# Fitting a nanobody to a mitochondrial protease

How do we grip a surface that mixes greasy side chains with charged ones? Covering hydrocarbon releases ordered water, but burying a charge without a partner costs energy. That is our problem on mitochondrial inner membrane protease subunit 2 from Rhabditida. Every structure and change in binding here comes from computation, not experiment.

The target: MLRFAVRLTSGICVAVTAFDMIGHPAVVTGASMTPTLEGSDARWWHRDMVWLTPRRSRLPNVGDIITFVSPREPEKIHIKRVKALEGDIVKPRHRDELMLVPKGCCWMESDNPENAYDSNVYGPVSIGLMKSRATHIIWPPSRWKHL

The starting nanobody: EVQLLESGGGLVQAGDSLRLSCAASGRTSKLLAMGWFRQAPGKEREFVAAINLLPGWTYYADSVKGRFTISRDNAKNTVYLQMNSLKPEDTAIYYCAALEPPDDPDWFSESSYDYWGQGTQVTVSS

Modelled complex:
Amino acid sequence: MLRFAVRLTSGICVAVTAFDMIGHPAVVTGASMTPTLEGSDARWWHRDMVWLTPRRSRLPNVGDIITFVSPREPEKIHIKRVKALEGDIVKPRHRDELMLVPKGCCWMESDNPENAYDSNVYGPVSIGLMKSRATHIIWPPSRWKHL
Amino acid sequence: EVQLLESGGGLVQAGDSLRLSCAASGRTSKLLAMGWFRQAPGKEREFVAAINLLPGWTYYADSVKGRFTISRDNAKNTVYLQMNSLKPEDTAIYYCAALEPPDDPDWFSESSYDYWGQGTQVTVSS
Repeated sequence: MLRFAVRLTSGICVAVTAFDMIGHPAVVTGASMTPTLEGSDARWWHRDMVWLTPRRSRLPNVGDIITFVSPREPEKIHIKRVKALEGDIVKPRHRDELMLVPKGCCWMESDNPENAYDSNVYGPVSIGLMKSRATHIIWPPSRWKHL
Repeated sequence: EVQLLESGGGLVQAGDSLRLSCAASGRTSKLLAMGWFRQAPGKEREFVAAINLLPGWTYYADSVKGRFTISRDNAKNTVYLQMNSLKPEDTAIYYCAALEPPDDPDWFSESSYDYWGQGTQVTVSS
């Protein structure tokens, strides 16, 4: 009885740990990454589902699609594309002034030009807020692709 | 709830300056931005200026760039609009507005702003 319970408990812990290390699926919500990611349909089963892999050991690259904690709303998670890295010069939309992306930060933008709640609003995003990279659209099957 | 109180309006001559103030009170910690809109008689309300409270970036309508400056006092949750080189065309009721983080903000659209003041009259005579 005790040895079976220990084995079952150990198996659950290993499975949970492996899932945390490999990644997990997530349904896209909102229109910020349209047309790359479709998440605005009221019918959740028509929205894209992506595979999210942890960013713990990787530095971001330009073009990566990353989930991160909103700088102004710590209870919200954003999904945006990396457009610039630390040391790059960017010109925020609706501003005339160039700025340098600070050390330890990235410049994150929505793919949808009609949705501007990104670094053009809240500035560079610390790498410390970043959670996962979206690697694939895995659902629906007709939209399956590597990102 | 956020309450906005404007002050500083009045009658001035063309070429003069005025400084408008907007004091925010209540639950101000959630505000993303504060700004100013104006409505001239017989016209739609139009965007004038806004300040993004973090990182402190400023935005201006083309008609006021170079003449108006928006600023804030972090300690008092107060936003100022310095209006220089005033023209008769600047005559309007000036409204302070405040914005909480939306899913999809548009700094320049009045529909994006959640809180509004009562307005202060600015009149610029020839």

Numbering runs sequentially along each chain. The site includes target Val121 and Tyr122 in a helix, Met99 and Trp107 in strands, and Arg72, His94 and Arg95 in loops. Each candidate puts replacements into the template, our best nanobody so far.

## W57Y and D103Q

This variant should bind less tightly than the template. In CDR2, binder Trp57 lies across target Pro92, Arg95, Met99 and Trp107, while Asp103 in CDR3 only grazes Asn115 and Tyr117. The new pose is uncertain, but tyrosine may cover too little of that patch.

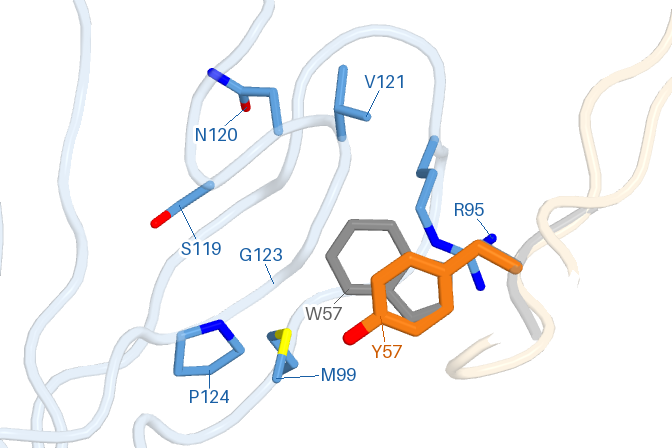
W57Y overlaid on the earlier pose near target Arg95 and Met99, with the old side chain gray, the new orange and target residues blue. Each close-up shows one of several predicted models, with close polar atoms joined by dashes; the discussion ignores those that don't recur across predictions.

## L54I, P105V and W107F

With these replacements, the binder is predicted to track the template closely, so we keep the template. Binder Leu54 rests on target Arg72, and binder Pro105 and Trp107 on Val121. All three stay hydrophobic, which may explain the tolerance, though no reliable pose emerges.

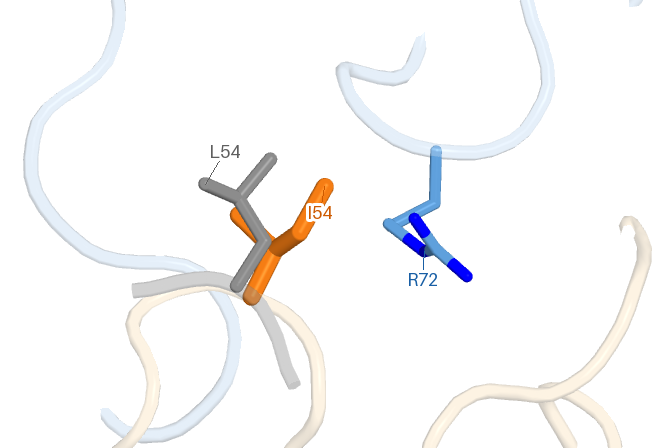
L54I beside target Arg72.

## W57D and D103W

The binder bearing this pair is expected to engage the target less tightly. Aspartate puts a small, charged group where Trp57 covered a largely nonpolar patch, and peripheral position 103 becomes bulky. Without a dependable pose, either could be responsible.

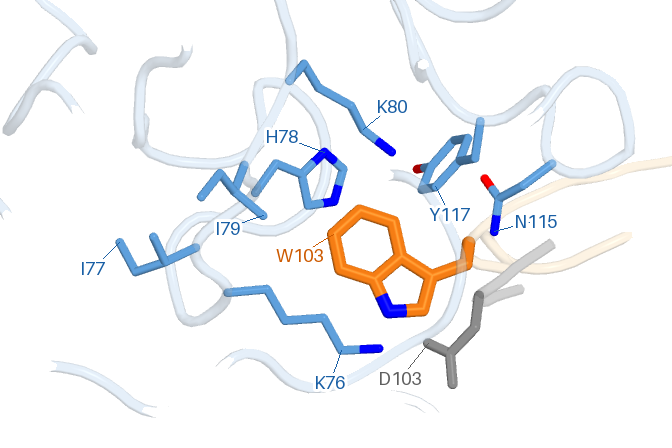
D103W overlaid on the earlier pose near target His78, Asn115 and Tyr117.

## L31R and P55A

Predicted outcome: a less stable complex. The backbone of Leu31, in CDR1, hydrogen-bonds to target Arg72, and binder Pro55 touches Tyr122. The new arginine might repel Arg72, and alanine offers less surface, but the pose is unresolved.

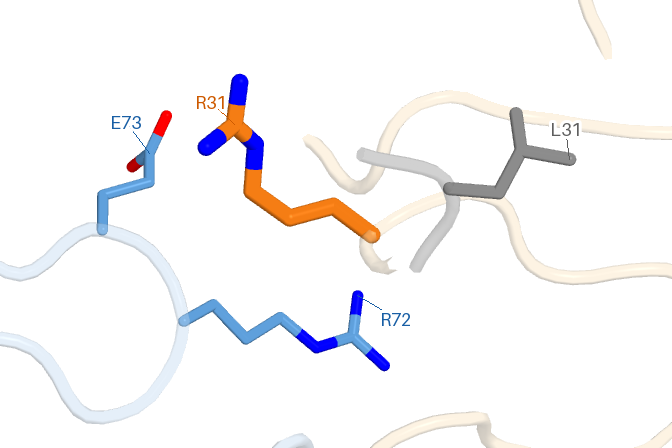
L31R near target Arg72 and Glu73.

## W107V and F108H

This variant should bind more weakly. Binder Trp107 covers target Val121, and Phe108 meets His94. Shrinking one and making the other polar plausibly weakens that packing, although we have no trustworthy pose to check.

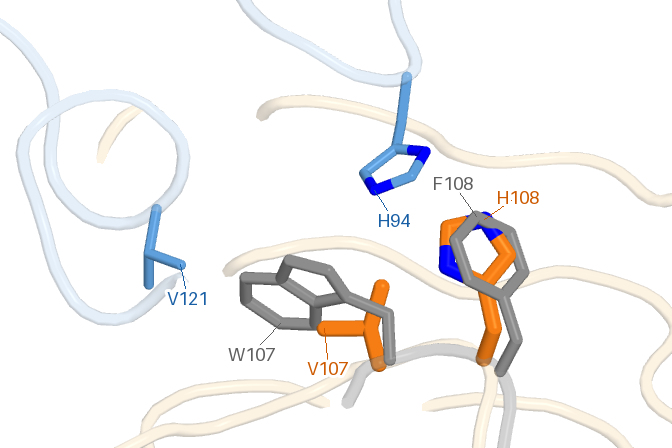
W107V and F108H overlaid on the earlier pose by target Val121 and His94.

## D104N

With D104N included, the binder is predicted to outbind the template. This CDR3 residue keeps its contact with target Asn115 and adds Glu114. A neutral amide probably sits more comfortably than a carboxylate beside glutamate. We carry it forward.

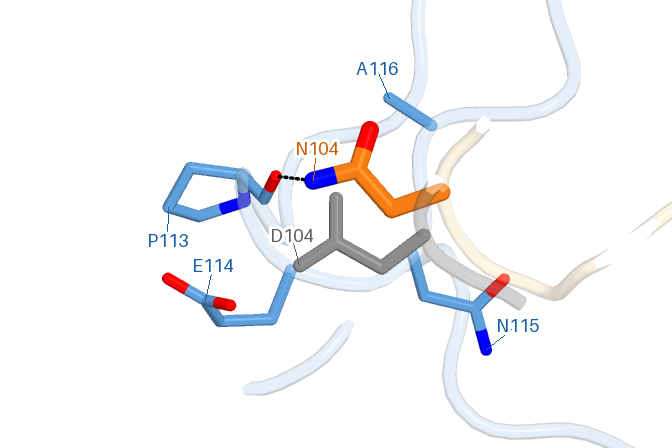
D104N near target Glu114 and Asn115, with the old binder overlaid on the new pose.

## L54F and P55I

The binder bearing these is modelled to engage more tightly, and becomes our template. Where leucine met only target Arg72, Phe54 also reaches Pro71 and Tyr122, as suits a broad, flat ring. Ile55 only brushes Tyr122, which proline packed against. Binder Lys30 gains a backbone hydrogen bond to Arg72, while Trp57 loses target Gly123. The ring is an appealing explanation, but we cannot separate the replacements.

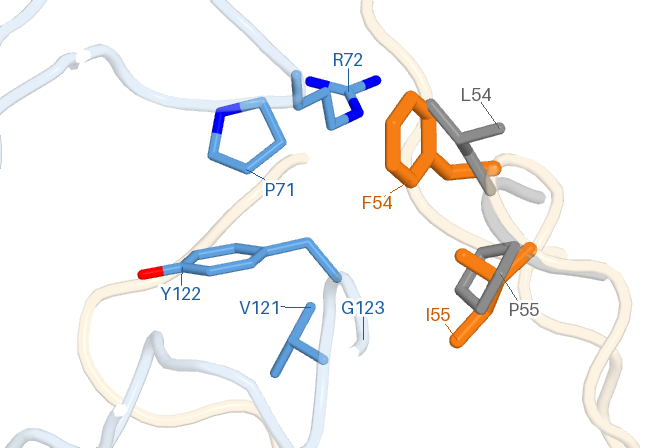
L54F and P55I by target Pro71, Arg72 and Tyr122.

## F54E, Y59P and P102S

Computed outcome: a greatly destabilized complex. Glutamate removes the ring we just added. Proline removes binder Tyr59's cover over target His94 and Arg95 and may distort the backbone. Binder Pro102 hardly touched Tyr117. The aromatic losses are natural suspects, though the pose is uncertain.

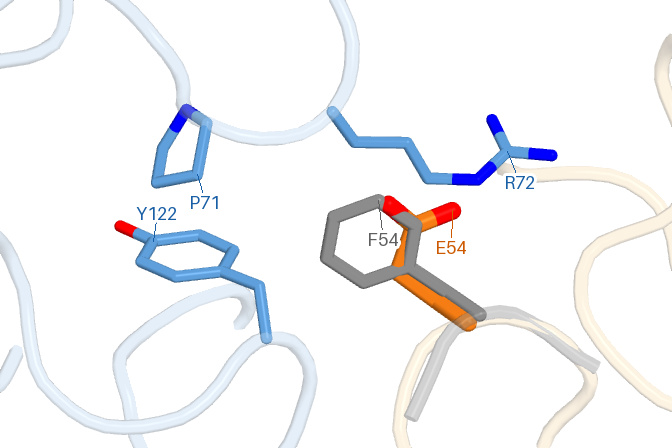
F54E overlaid on the earlier pose by target Pro71, Arg72 and Tyr122.

## P101Q and P105V

This variant should bind more tightly, and we adopt it. Yet Gln101 gives up proline's contacts with target Arg72 and Tyr117, and Val105 keeps Val121 but leaves Tyr117. Binder Pro102 now packs against Tyr117, while hydrogen bonds from binder residues 31, 103 and 104 disappear. These contacts do not explain the gain; perhaps CDR3 settles more easily without those prolines.

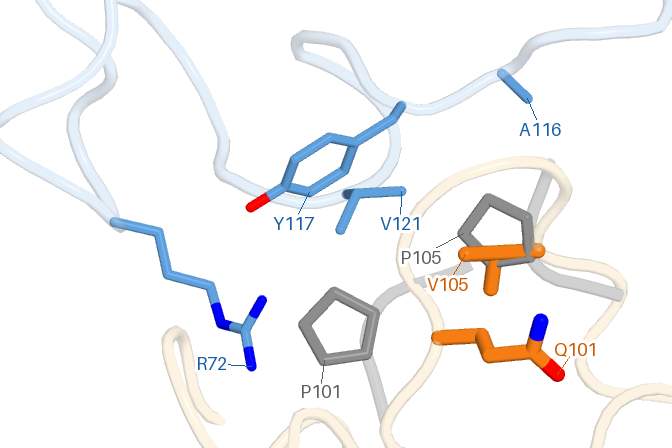
P101Q and P105V near target Arg72, Tyr117 and Val121.

## I55V

With I55V, predicted binding stays close to the template's. In the current pose binder Ile55 rests against target Tyr122, and valine does likewise. The extra carbon seems dispensable, but we retain isoleucine.

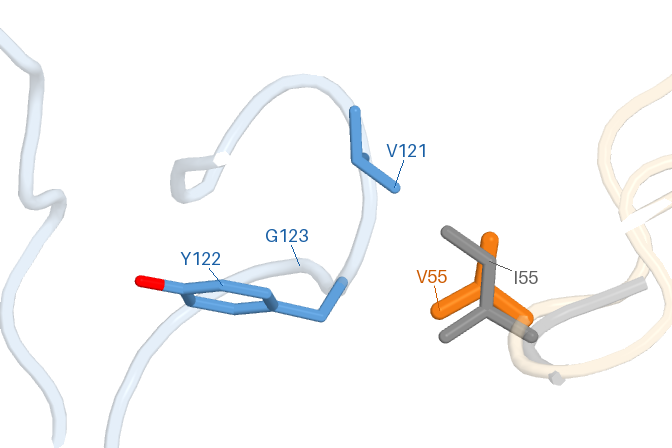
I55V beside target Tyr122.

## I55V and F108L

The binder bearing both is expected to engage about as tightly as the template, which stays. Val55 still meets target Tyr122, while Leu108 touches His94 more lightly than phenylalanine did. Since I55V alone changes little, position 108 apparently needs no ring.

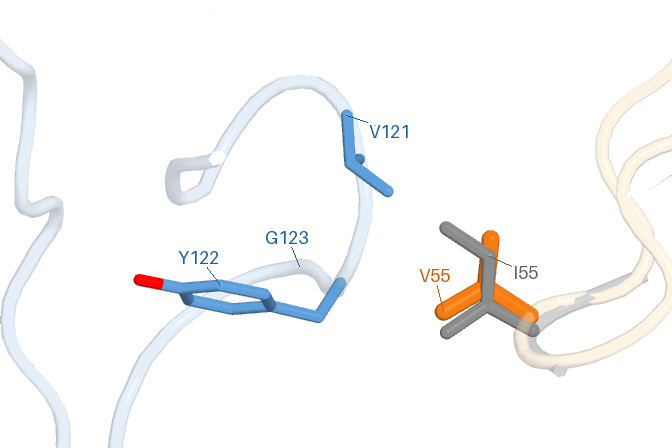
I55V among target Val121, Tyr122 and Gly123.

## K30G, W107F and F108L

Predicted outcome: a more stable complex, so we carry all three forward. Gly30 keeps the backbone hydrogen bond to target Arg72 while shedding a positive charge near it. Phe107 holds Val121 but releases His94, which tryptophan touched in the template. Leu108 packs against His94, and binder Asp106 gains a hydrogen bond to it. Smaller side chains may make room for that bond, but no replacement earns the credit alone.

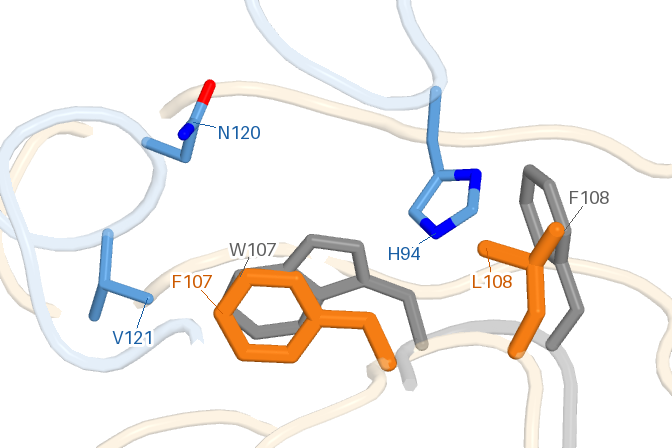
W107F and F108L by target His94 and Val121.

## L32M, I55R and F107L

This variant should bind far less tightly. Binder Leu32, in CDR1, and Phe107 both contact target Val121, and Ile55 meets Tyr122. Reshaping two hydrophobic contacts while charging another may disrupt the fit around the helix, though no pose is reliable.

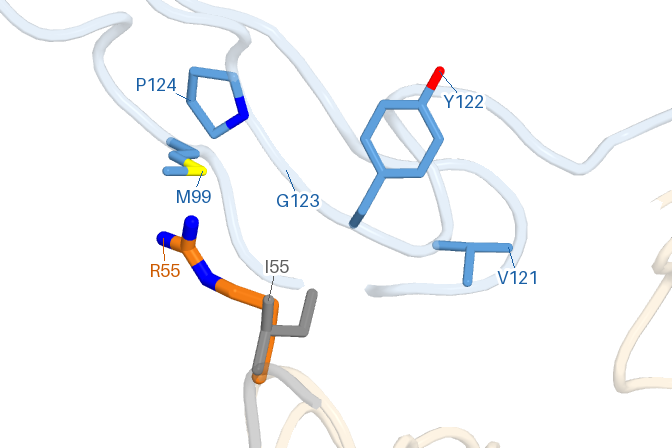
I55R near target Val121 and Tyr122.

## L32F and W57F

With this pair, the binder is predicted to fall far short of the template. Phe32 retains target Arg72 and Val121. Phe57 keeps Pro92, Arg95 and Met99 but loses the target's Trp107. A single ring may be too short here, although extra bulk at 32 could also hurt.

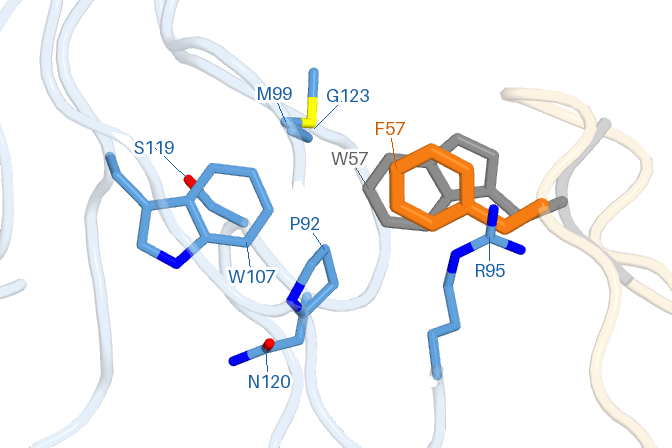
W57F by target Pro92, Arg95, Met99 and Trp107.

## L32I and L108K

The binder bearing these is modelled to engage much less tightly. Ile32 only skims target Arg72 and Val121, where leucine packed, suggesting that the position of the branch matters. Lys108 still meets His94 but brings a charge that may be costly to bury.

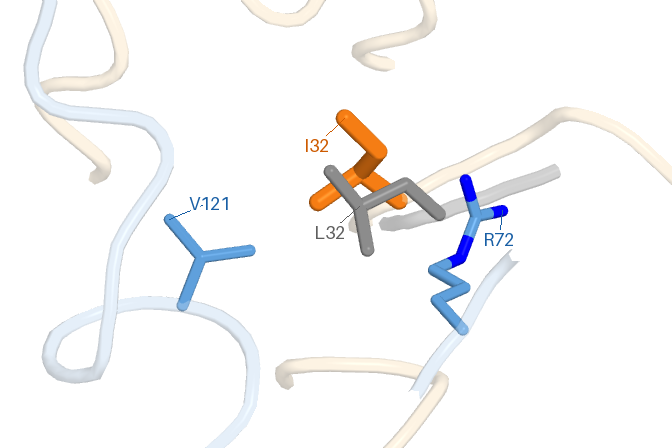
L32I beside target Arg72 and Val121.

## V105T

Computed outcome: essentially unchanged stability, so valine stays. Threonine has a similar shape, keeps target Val121 and adds a backbone hydrogen bond with Arg93. The cost of dehydrating its hydroxyl may offset that bond.

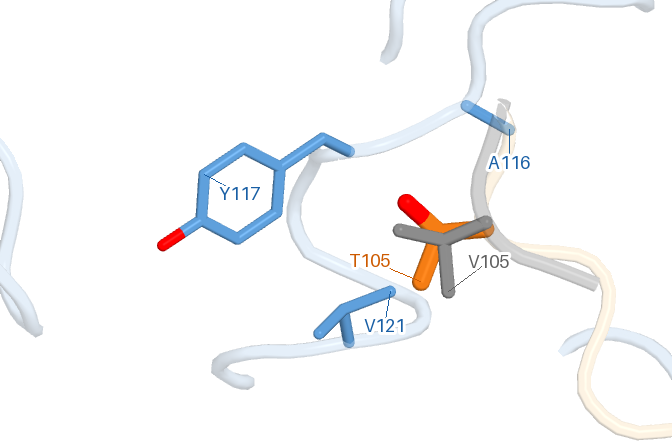
V105T near target Tyr117 and Val121.

## E100Y and L108H

This variant should bind less tightly, and we set it aside. Binder position 100 grazes target Arg72 either way, and His108 meets His94 as leucine did. Contacts alone leave the loss unexplained; removing a negative charge near arginine or adding polarity at 108 could contribute.

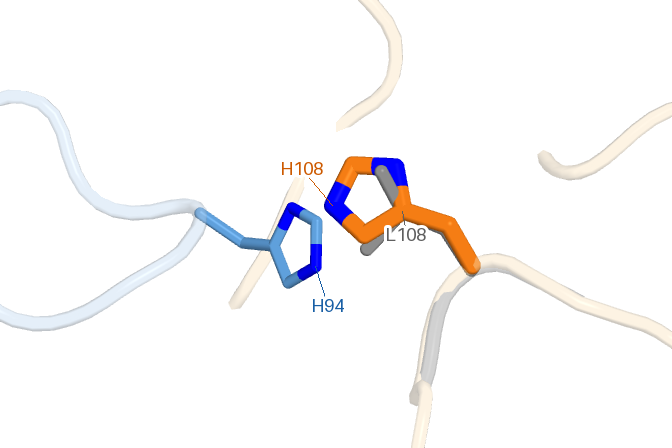
L108H beside target His94.

## What this target wants

Our best design carries K30G, L54F, P55I, P101Q, D104N, P105V, W107F and F108L. It is predicted to bind far better than the start, with a confidently modelled interface.

Its sequence: EVQLLESGGGLVQAGDSLRLSCAASGRTSGLLAMGWFRQAPGKEREFVAAINLFIGWTYYADSVKGRFTISRDNAKNTVYLQMNSLKPEDTAIYYCAALEQPDNVDFLSESSYDYWGQGTQVTVSS

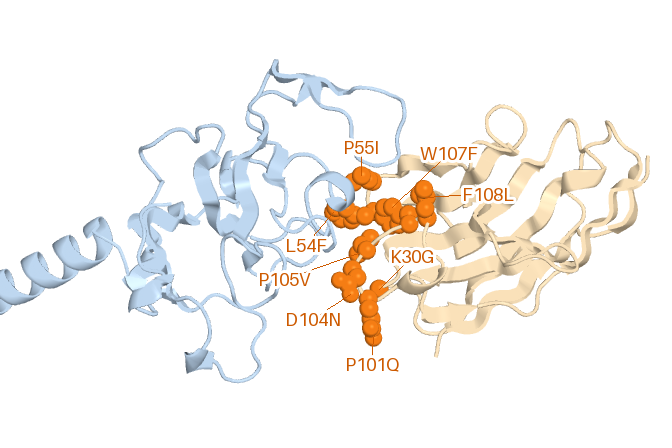
The final complex, target pale blue and binder pale orange, with side chains that differ from the start as orange spheres.

The predictions favor aromatic cover from CDR2: Phe54 over target Pro71, Arg72 and Tyr122, Trp57 across Pro92, Arg95, Met99 and Trp107, and Tyr59 over His94 and Arg95. Around target Val121, they favor leucine at binder position 32, valine or threonine at 105, and phenylalanine at 107. Isoleucine or valine serves at 55, leucine or phenylalanine at 108, and neutral asparagine beats aspartate at 104.

Polar links complete the model. The backbones of binder Gly30 and Thr58 hydrogen-bond to target Arg72 and Arg95, binder Asn52 to the Val121 backbone, and binder Asp106 to His94. Framework Lys65 forms a salt bridge with target Asp96.

The predictions argue against shrinking Trp57, reshaping Leu32, placing charges at 54, 55 or 108, or using histidine at 108. Each warning comes from combined replacements, so the blame on any one position remains an inference.